Reading an antibody interface with a MarR family regulator

The starting design is an antibody Fv modelled against a MarR family transcriptional regulator from Limosilactobacillus. Its VH loops rest mainly on the target's helices, while its VL loops also reach neighbouring strands and loops. Every structure and every effect on binding described here is a computational prediction, not a measurement.

The target sequence is: MKSKRLPTQDYIGPQIKTLSILIEKKMNAQLVANGINLTGTQISILAFLYDHQKTVTQKEIELKFKISHPTVREIIRRLVALNVVETTTSDQDRRQILLMLSTQGQKFMKENLKIIQDPAKKMESRLRDNIRESDYEIFQQVLHQMINNLQ

The starting design is: VH: EVQLVESGGGLVQPGGSLRLSCAASGFTVSSFWMNWVRQAPGKGLEWVGEIGSSFSDGTTHYAESVKGRFTISRDDSKNSLYLQMNSLKTEDTAVYYCARGNLSGYAYDEEDVVKAPWGQGTTVTVSS VL: DIVMTQTPLSLSVTPGQPASISCKSSQSFKGKSASHFVNWVLQKPGQSPQRLIYENSFRASGVPDRFSGSGSGTDFTLKISRVEAEDVGVYYCMQTALLTTFGQGTKLEIK

This is the structural model for those sequences.
Amino acid sequence: MKSKRLPTQDYIGPQIKTLSILIEKKMNAQLVANGINLTGTQISILAFLYDHQKTVTQKEIELKFKISHPTVREIIRRLVALNVVETTTSDQDRRQILLMLSTQGQKFMKENLKIIQDPAKKMESRLRDNIRESDYEIFQQVLHQMINNLQ
Amino acid sequence: EVQLVESGGGLVQPGGSLRLSCAASGFTVSSFWMNWVRQAPGKGLEWVGEIGSSFSDGTTHYAESVKGRFTISRDDSKNSLYLQMNSLKTEDTAVYYCARGNLSGYAYDEEDVVKAPWGQGTTVTVSS
Amino acid sequence: DIVMTQTPLSLSVTPGQPASISCKSSQSFKGKSASHFVNWVLQKPGQSPQRLIYENSFRASGVPDRFSGSGSGTDFTLKISRVEAEDVGVYYCMQTALLTTFGQGTKLEIK
Repeated sequence: MKSKRLPTQDYIGPQIKTLSILIEKKMNAQLVANGINLTGTQISILAFLYDHQKTVTQKEIELKFKISHPTVREIIRRLVALNVVETTTSDQDRRQILLMLSTQGQKFMKENLKIIQDPAKKMESRLRDNIRESDYEIFQQVLHQMINNLQ
Repeated sequence: EVQLVESGGGLVQPGGSLRLSCAASGFTVSSFWMNWVRQAPGKGLEWVGEIGSSFSDGTTHYAESVKGRFTISRDDSKNSLYLQMNSLKTEDTAVYYCARGNLSGYAYDEEDVVKAPWGQGTTVTVSS
Repeated sequence: DIVMTQTPLSLSVTPGQPASISCKSSQSFKGKSASHFVNWVLQKPGQSPQRLIYENSFRASGVPDRFSGSGSGTDFTLKISRVEAEDVGVYYCMQTALLTTFGQGTKLEIK
């Protein structure tokens, strides 16, 4: 009797997508467990603004995180409503939205740097469970090459 | 100990080229925004340009006075920052400093923080 | 480019007395929190520059609490509550909101 598995289930694309979804869900749960009521994506955007220490355009966020314009706009609205991000318009292009951390957003990032880093370290450690270091290093090289192949 | 050491300064004729180096120790250069700042004899500080952290994809920005003539690069394997200066002018005569910029929002350990370091500077003289 | 204008350009202070340095930007930093792009730097005689104040009002590591920064809009101030002999040098304001620019510097001397 033939297997009911779809032939493409063993392809790398669907497996990488599954891994990405699992990582996201686990990261969000860990942030909530640490009393942070922000998603991993929201935290990543705040960290990007914190790293820049200058105004950032909405387009720069779209390009950095590979997120659609409508989705970024909605995330920004949420972050503004939470009073961790401020927006203004560019003097050179009034249609261009400039982003910065608010005073509260700066304080949030400073106070929570270690708490934000800890879930990421735990996730990396968990991904490595029962994998030889040499195998993990090869996997990283292969993954890097696959990313390059699609660029 | 966190340290930056510039080198490669010297005497060069107008129109010439020079490459400055900045060797970092005690921290990973790619984790921070890094800057070049210069100081002409008897003058104040002038920002030259910057290169972003690896989180910011190494994005570069330049002062208008040097744009198109200067290029900032980084070699992560040597933990070093570079300033390639082309088409040099007499007004480029200065002490050139490298300086660490922003606090990283990700992989930085706050317990290792000392003053944001500046190097000792390297002197560039552009003269006939 | 944003021009940062410092006053005074030179300051002579008796030890133990307060000092105040003003920095004015050519453009208002729009947004309630845009002042956090303003920083202060000190260059002591014969030394490389060092950061004093970041994000308008936070002292860098190892900076004494007699130094304080404040301001908003176009007007920013560095205050030293009690000047000491070790405070001699040139003080620069700077901004990072757009391309980084420095003020022209304020030389502080002891009487």

Numbering runs sequentially along each chain. Binder residues always carry VH or VL, and all others belong to the target. VH W33, VH S53, VH F55 and VH S56 gather around D51, VL F37 lies against Q53, K54, T55 and M100, and VL S33 hydrogen-bonds to E86 and T103. Each round applies one or more swaps to the baseline, the best design so far.

Does VH G105L make this a better binder? Yes, it is predicted to. The glycine in CDR-H3 only grazes Y50, D51 and L113. Leucine settles against A47 and D51 and makes a backbone hydrogen bond to Q117, while VH Y106 also comes to rest on Q117. A nonpolar side chain probably fills space that glycine leaves empty. This variant becomes the baseline.

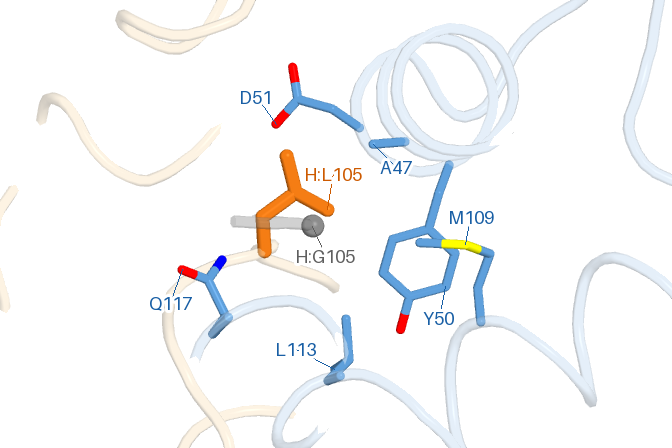
VH G105L is shown near A47, Y50, D51 and Q117, with the old residue gray, the new one orange and the target's residues blue. Throughout, dashed lines are the polar contacts of just the one model drawn; only those that persist from model to model count as bonds in the text.

If the baseline acquires VL F29L, VL K32G and VL E55R, which way does binding move? Probably nowhere, as the prediction stays about flat. In CDR-L1, the leucine only skims the target, and glycine keeps lysine's backbone bond to E86. In CDR-L2, arginine gives up the salt bridge to K110 but keeps a hydrogen bond to Q106 and leans against it. Gains and losses may cancel, and the baseline stands.

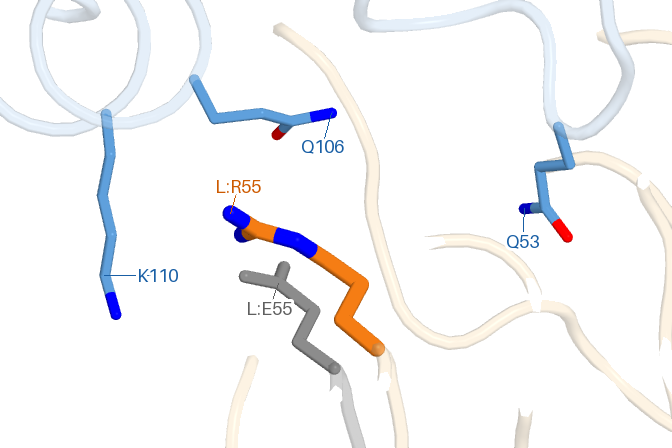
VL E55R is shown with Q53, Q106 and K110.

Is VH F55L tolerated without loss of affinity? No, predicted affinity falls. The CDR-H2 phenylalanine covers A47, F48 and D51, whereas leucine no longer reaches A47, and some contacts in other loops slip too. The broad aromatic ring seems to suit this helical surface better, so it stays.

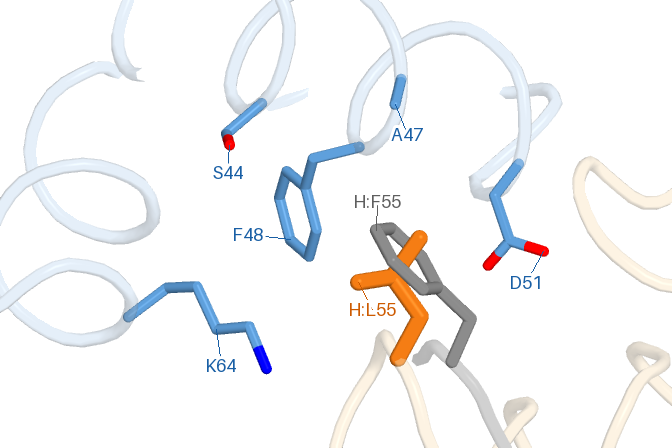
VH F55L is shown with A47, F48, D51 and K64.

Do VH W33N, VH A107L and VL F37W together improve the binder? No, it is predicted to be far worse. In the baseline, VH W33 in CDR-H1 bonds to D51 and lies against H52, VL F37 in CDR-L1 covers the patch around K54, and VH A107 in CDR-H3 merely brushes L113. The variant cannot be placed reliably on the target, so its contacts are unknown. Removing one interface ring while enlarging another is a plausible cause, but no single swap can be blamed, and none is kept.

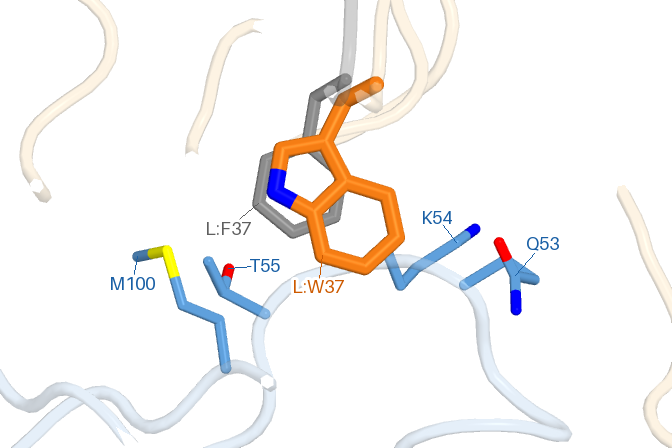
VL F37W is shown with Q53, K54, T55 and M100.

Suppose the baseline takes on VL K32R: where does binding go? It is expected to stay about level. Lysine contacts E86 through its backbone, and arginine is only in faint contact with that residue. The choice between these positive side chains appears to matter little, and the baseline is unchanged.

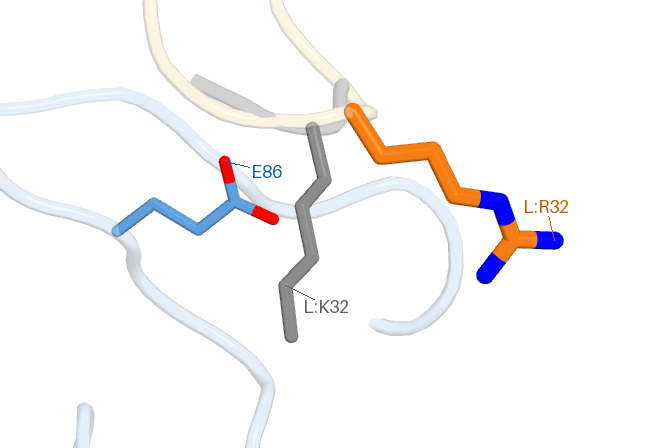
VL K32R is shown beside E86.

Can the binder accept VH Y108I without losing affinity? Yes, computed affinity is about the same. This CDR-H3 tyrosine lies along L113, K114 and Q117, and isoleucine retains K114 and Q117. A smaller hydrophobic group apparently suffices, but with no clear gain, tyrosine remains.

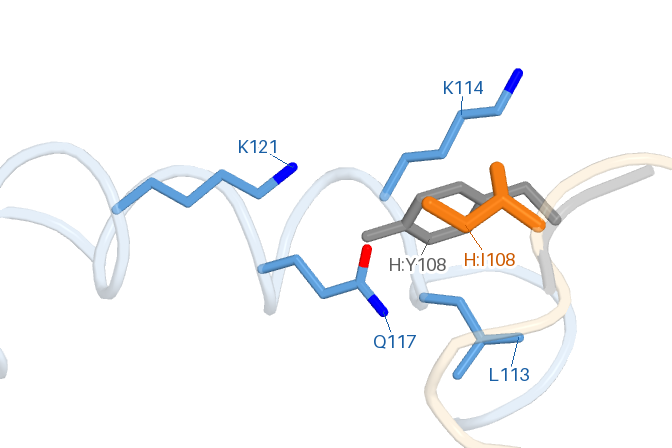
VH Y108I is shown with L113, K114, Q117 and K121.

Does VL H36R make for a better binder? Yes, according to the prediction. The CDR-L1 histidine hardly reaches L101, S102 and Q106. Arginine presses against L101 and Q106, hydrogen-bonding to Q106 and to the backbone of L101. Its length and its hydrogen-bond donors likely bridge a gap that histidine cannot. The swap joins VH G105L in the baseline.

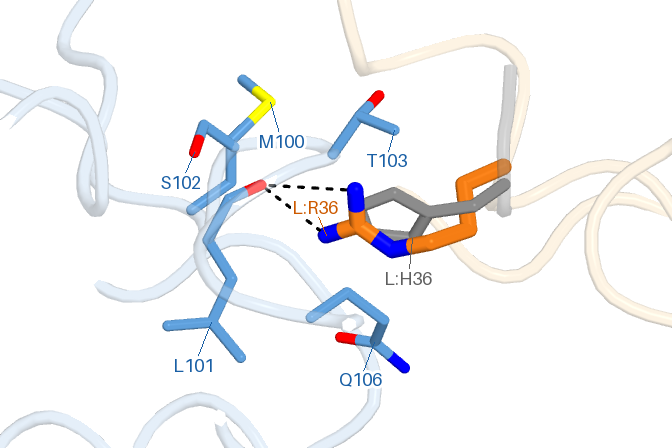
VL H36R is shown with L101, S102 and Q106.

Were the baseline to acquire VH L105A, which direction would binding take? Probably neither, since modelled binding holds steady. Alanine loses leucine's packing against Y50 and D51, but still sits on A47 and makes backbone hydrogen bonds to D51 and Q117. Even a methyl group may supply much of what this position needs. Leucine is carried forward.

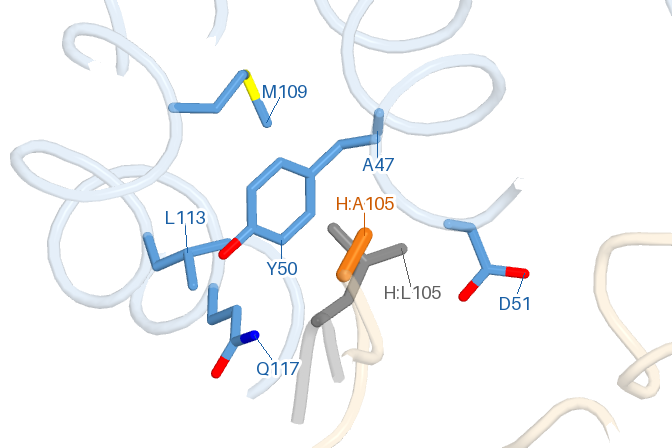
VH L105A is shown with A47, Y50, D51 and Q117.

Are VH D57Q, VL K30N and VL K32Y tolerated together? No, predicted affinity drops sharply. Glutamine in CDR-H2 still touches K64 but loses aspartate's salt bridge to it. In CDR-L1, asparagine loses the bridge to D91, and tyrosine has no lasting contact where lysine's backbone bonded to E86. The missing charge pairs are a likely cause, though the swaps cannot be judged separately. All are set aside.

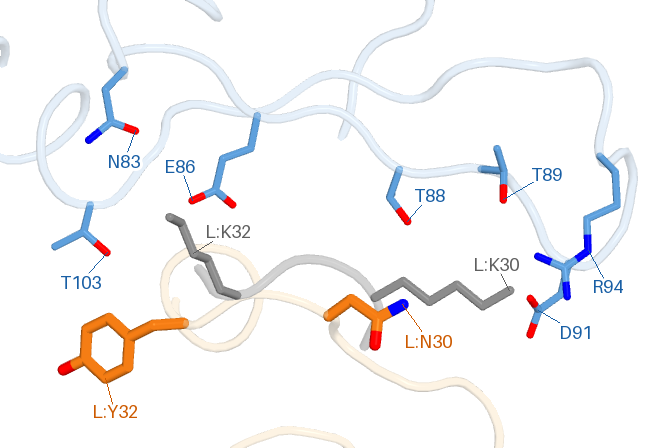
VL K30N and VL K32Y are shown with E86, T88 and D91.

Does VH L105S give a better binder? No, a worse one is predicted. Leucine rests on A47, Y50 and D51, while serine holds no stable contact, and nearby VH L103 lets go of Y50 and Q53. Since alanine does about as well as leucine, serine's polarity is a likelier problem than its size. The baseline keeps leucine.

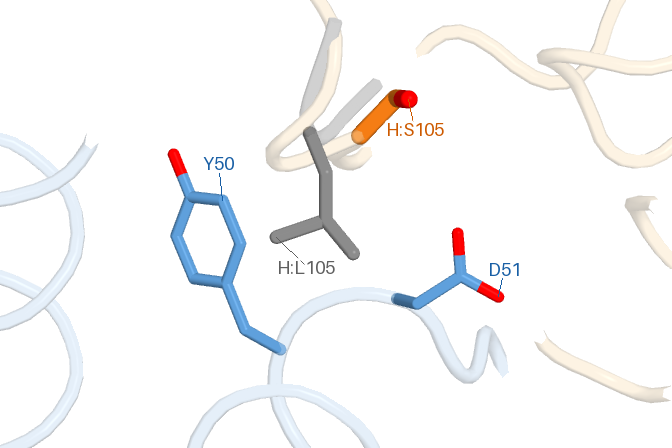
VH L105S is shown near Y50 and D51, with the old binder laid onto the new pose.

If VH E50A enters the baseline, which way does binding move? Downward, the prediction suggests. The CDR-H2 glutamate forms a salt bridge with K54, whereas alanine only grazes Q53. Other binder residues pick up contacts with Q53 as VH L103 loses them, but this rearrangement apparently cannot replace the charge pair. Glutamate stays.

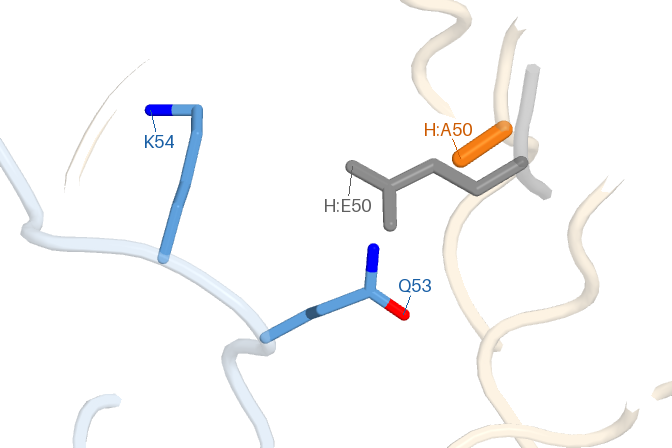
VH E50A is shown with Q53 and K54.

Does affinity survive VH Y106L? Yes, it is computed to be about unchanged. In this baseline the CDR-H3 tyrosine only brushes Q117, and leucine does the same, so the ring probably contributes little. The swap is not carried forward.

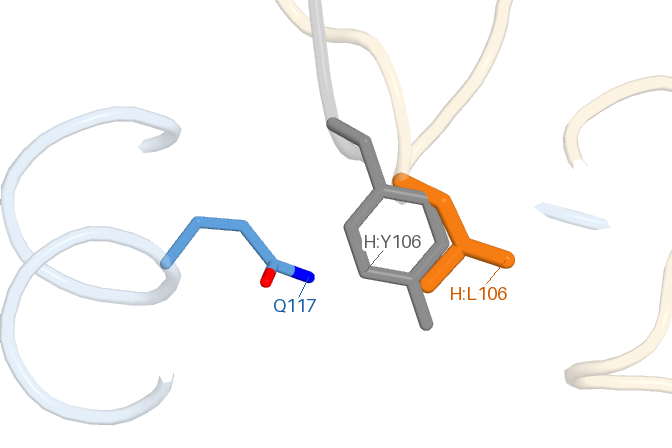
VH Y106L is shown beside Q117.

Do VH S53K, VL K30R and VL S33W make the binder better? No, predicted binding is much weaker. In the baseline, VH S53 in CDR-H2 bonds to D51, VL K30 pairs with D91, and VL S33 sits in a web of hydrogen bonds with E86 and T103. No trustworthy pose emerges for the variant. Bulky replacements for the serines may crowd these polar sites, but that is an inference about swaps tried together. The baseline stands.

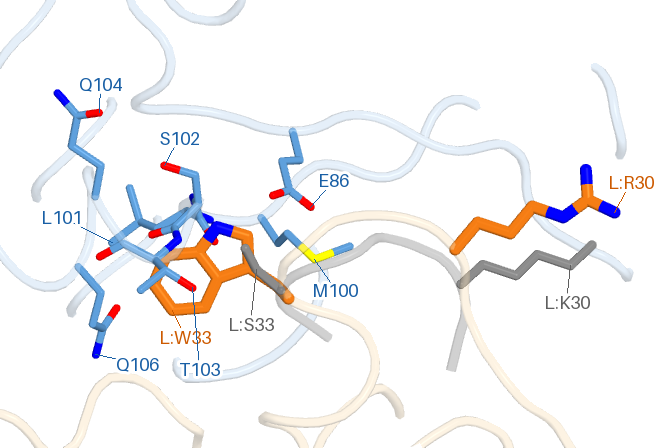
VL S33W and VL K30R are shown near E86, S102 and T103, with the variant laid onto the earlier design's pose.

With VH L103Y, VH V114Y and VL A97T added, where does binding head? Upward, by the prediction. In CDR-H3, VH Y103 lies against Y50 and Q53 as leucine did, though without the backbone bond to Q53, and VH Y114 makes no more contact than valine. In CDR-L3, VL T97 preserves the backbone bonds to T55. Elsewhere, VL R36 gains a hydrogen bond to Q53 and loses its packing against L101. These contacts do not clearly explain the improvement, so the credit goes to the group, and all three swaps enter the baseline.

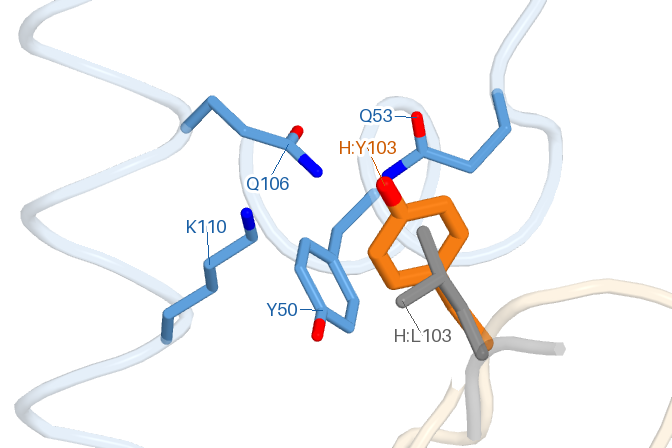
VH L103Y is shown with Y50, Q53, Q106 and K110.

The best design in the series combines VH L103Y, VH G105L, VH V114Y, VL H36R and VL A97T. It is predicted to bind far better than the start, with moderate confidence in its modelled interface.

Its sequence is: VH: EVQLVESGGGLVQPGGSLRLSCAASGFTVSSFWMNWVRQAPGKGLEWVGEIGSSFSDGTTHYAESVKGRFTISRDDSKNSLYLQMNSLKTEDTAVYYCARGNYSLYAYDEEDVYKAPWGQGTTVTVSS VL: DIVMTQTPLSLSVTPGQPASISCKSSQSFKGKSASRFVNWVLQKPGQSPQRLIYENSFRASGVPDRFSGSGSGTDFTLKISRVEAEDVGVYYCMQTTLLTTFGQGTKLEIK

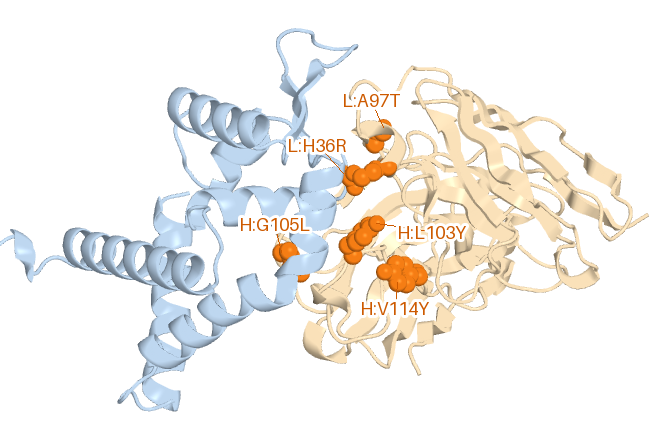
The whole final complex is shown with the target pale blue, the binder pale orange and the side chains that differ from the start as orange spheres.

For this target, the predictions favor nonpolar cover on the helix bearing A47, F48, Y50 and D51: phenylalanine over leucine at VH 55, and leucine or alanine at VH 105, where glycine and serine fare worse. They also favor an acid at VH 50 facing K54 and a long hydrogen-bond donor, arginine, at VL 36 reaching L101 and Q106.

Grouped swaps give less direct support for keeping tryptophan at VH 33, phenylalanine at VL 37, small polar side chains at VH 53 and VL 33, and the salt bridges from VH D57 to K64 and VL K30 to D91. Tyrosines at VH 103 and VH 114 with threonine at VL 97 are favored as a set, while VH 106, VH 108 and VL 32 allow some latitude. The changes to avoid, on these predictions, are putting a small polar residue at VH 105, removing the charge that faces K54, and disturbing several closely fitted rings, serines or salt bridges at once.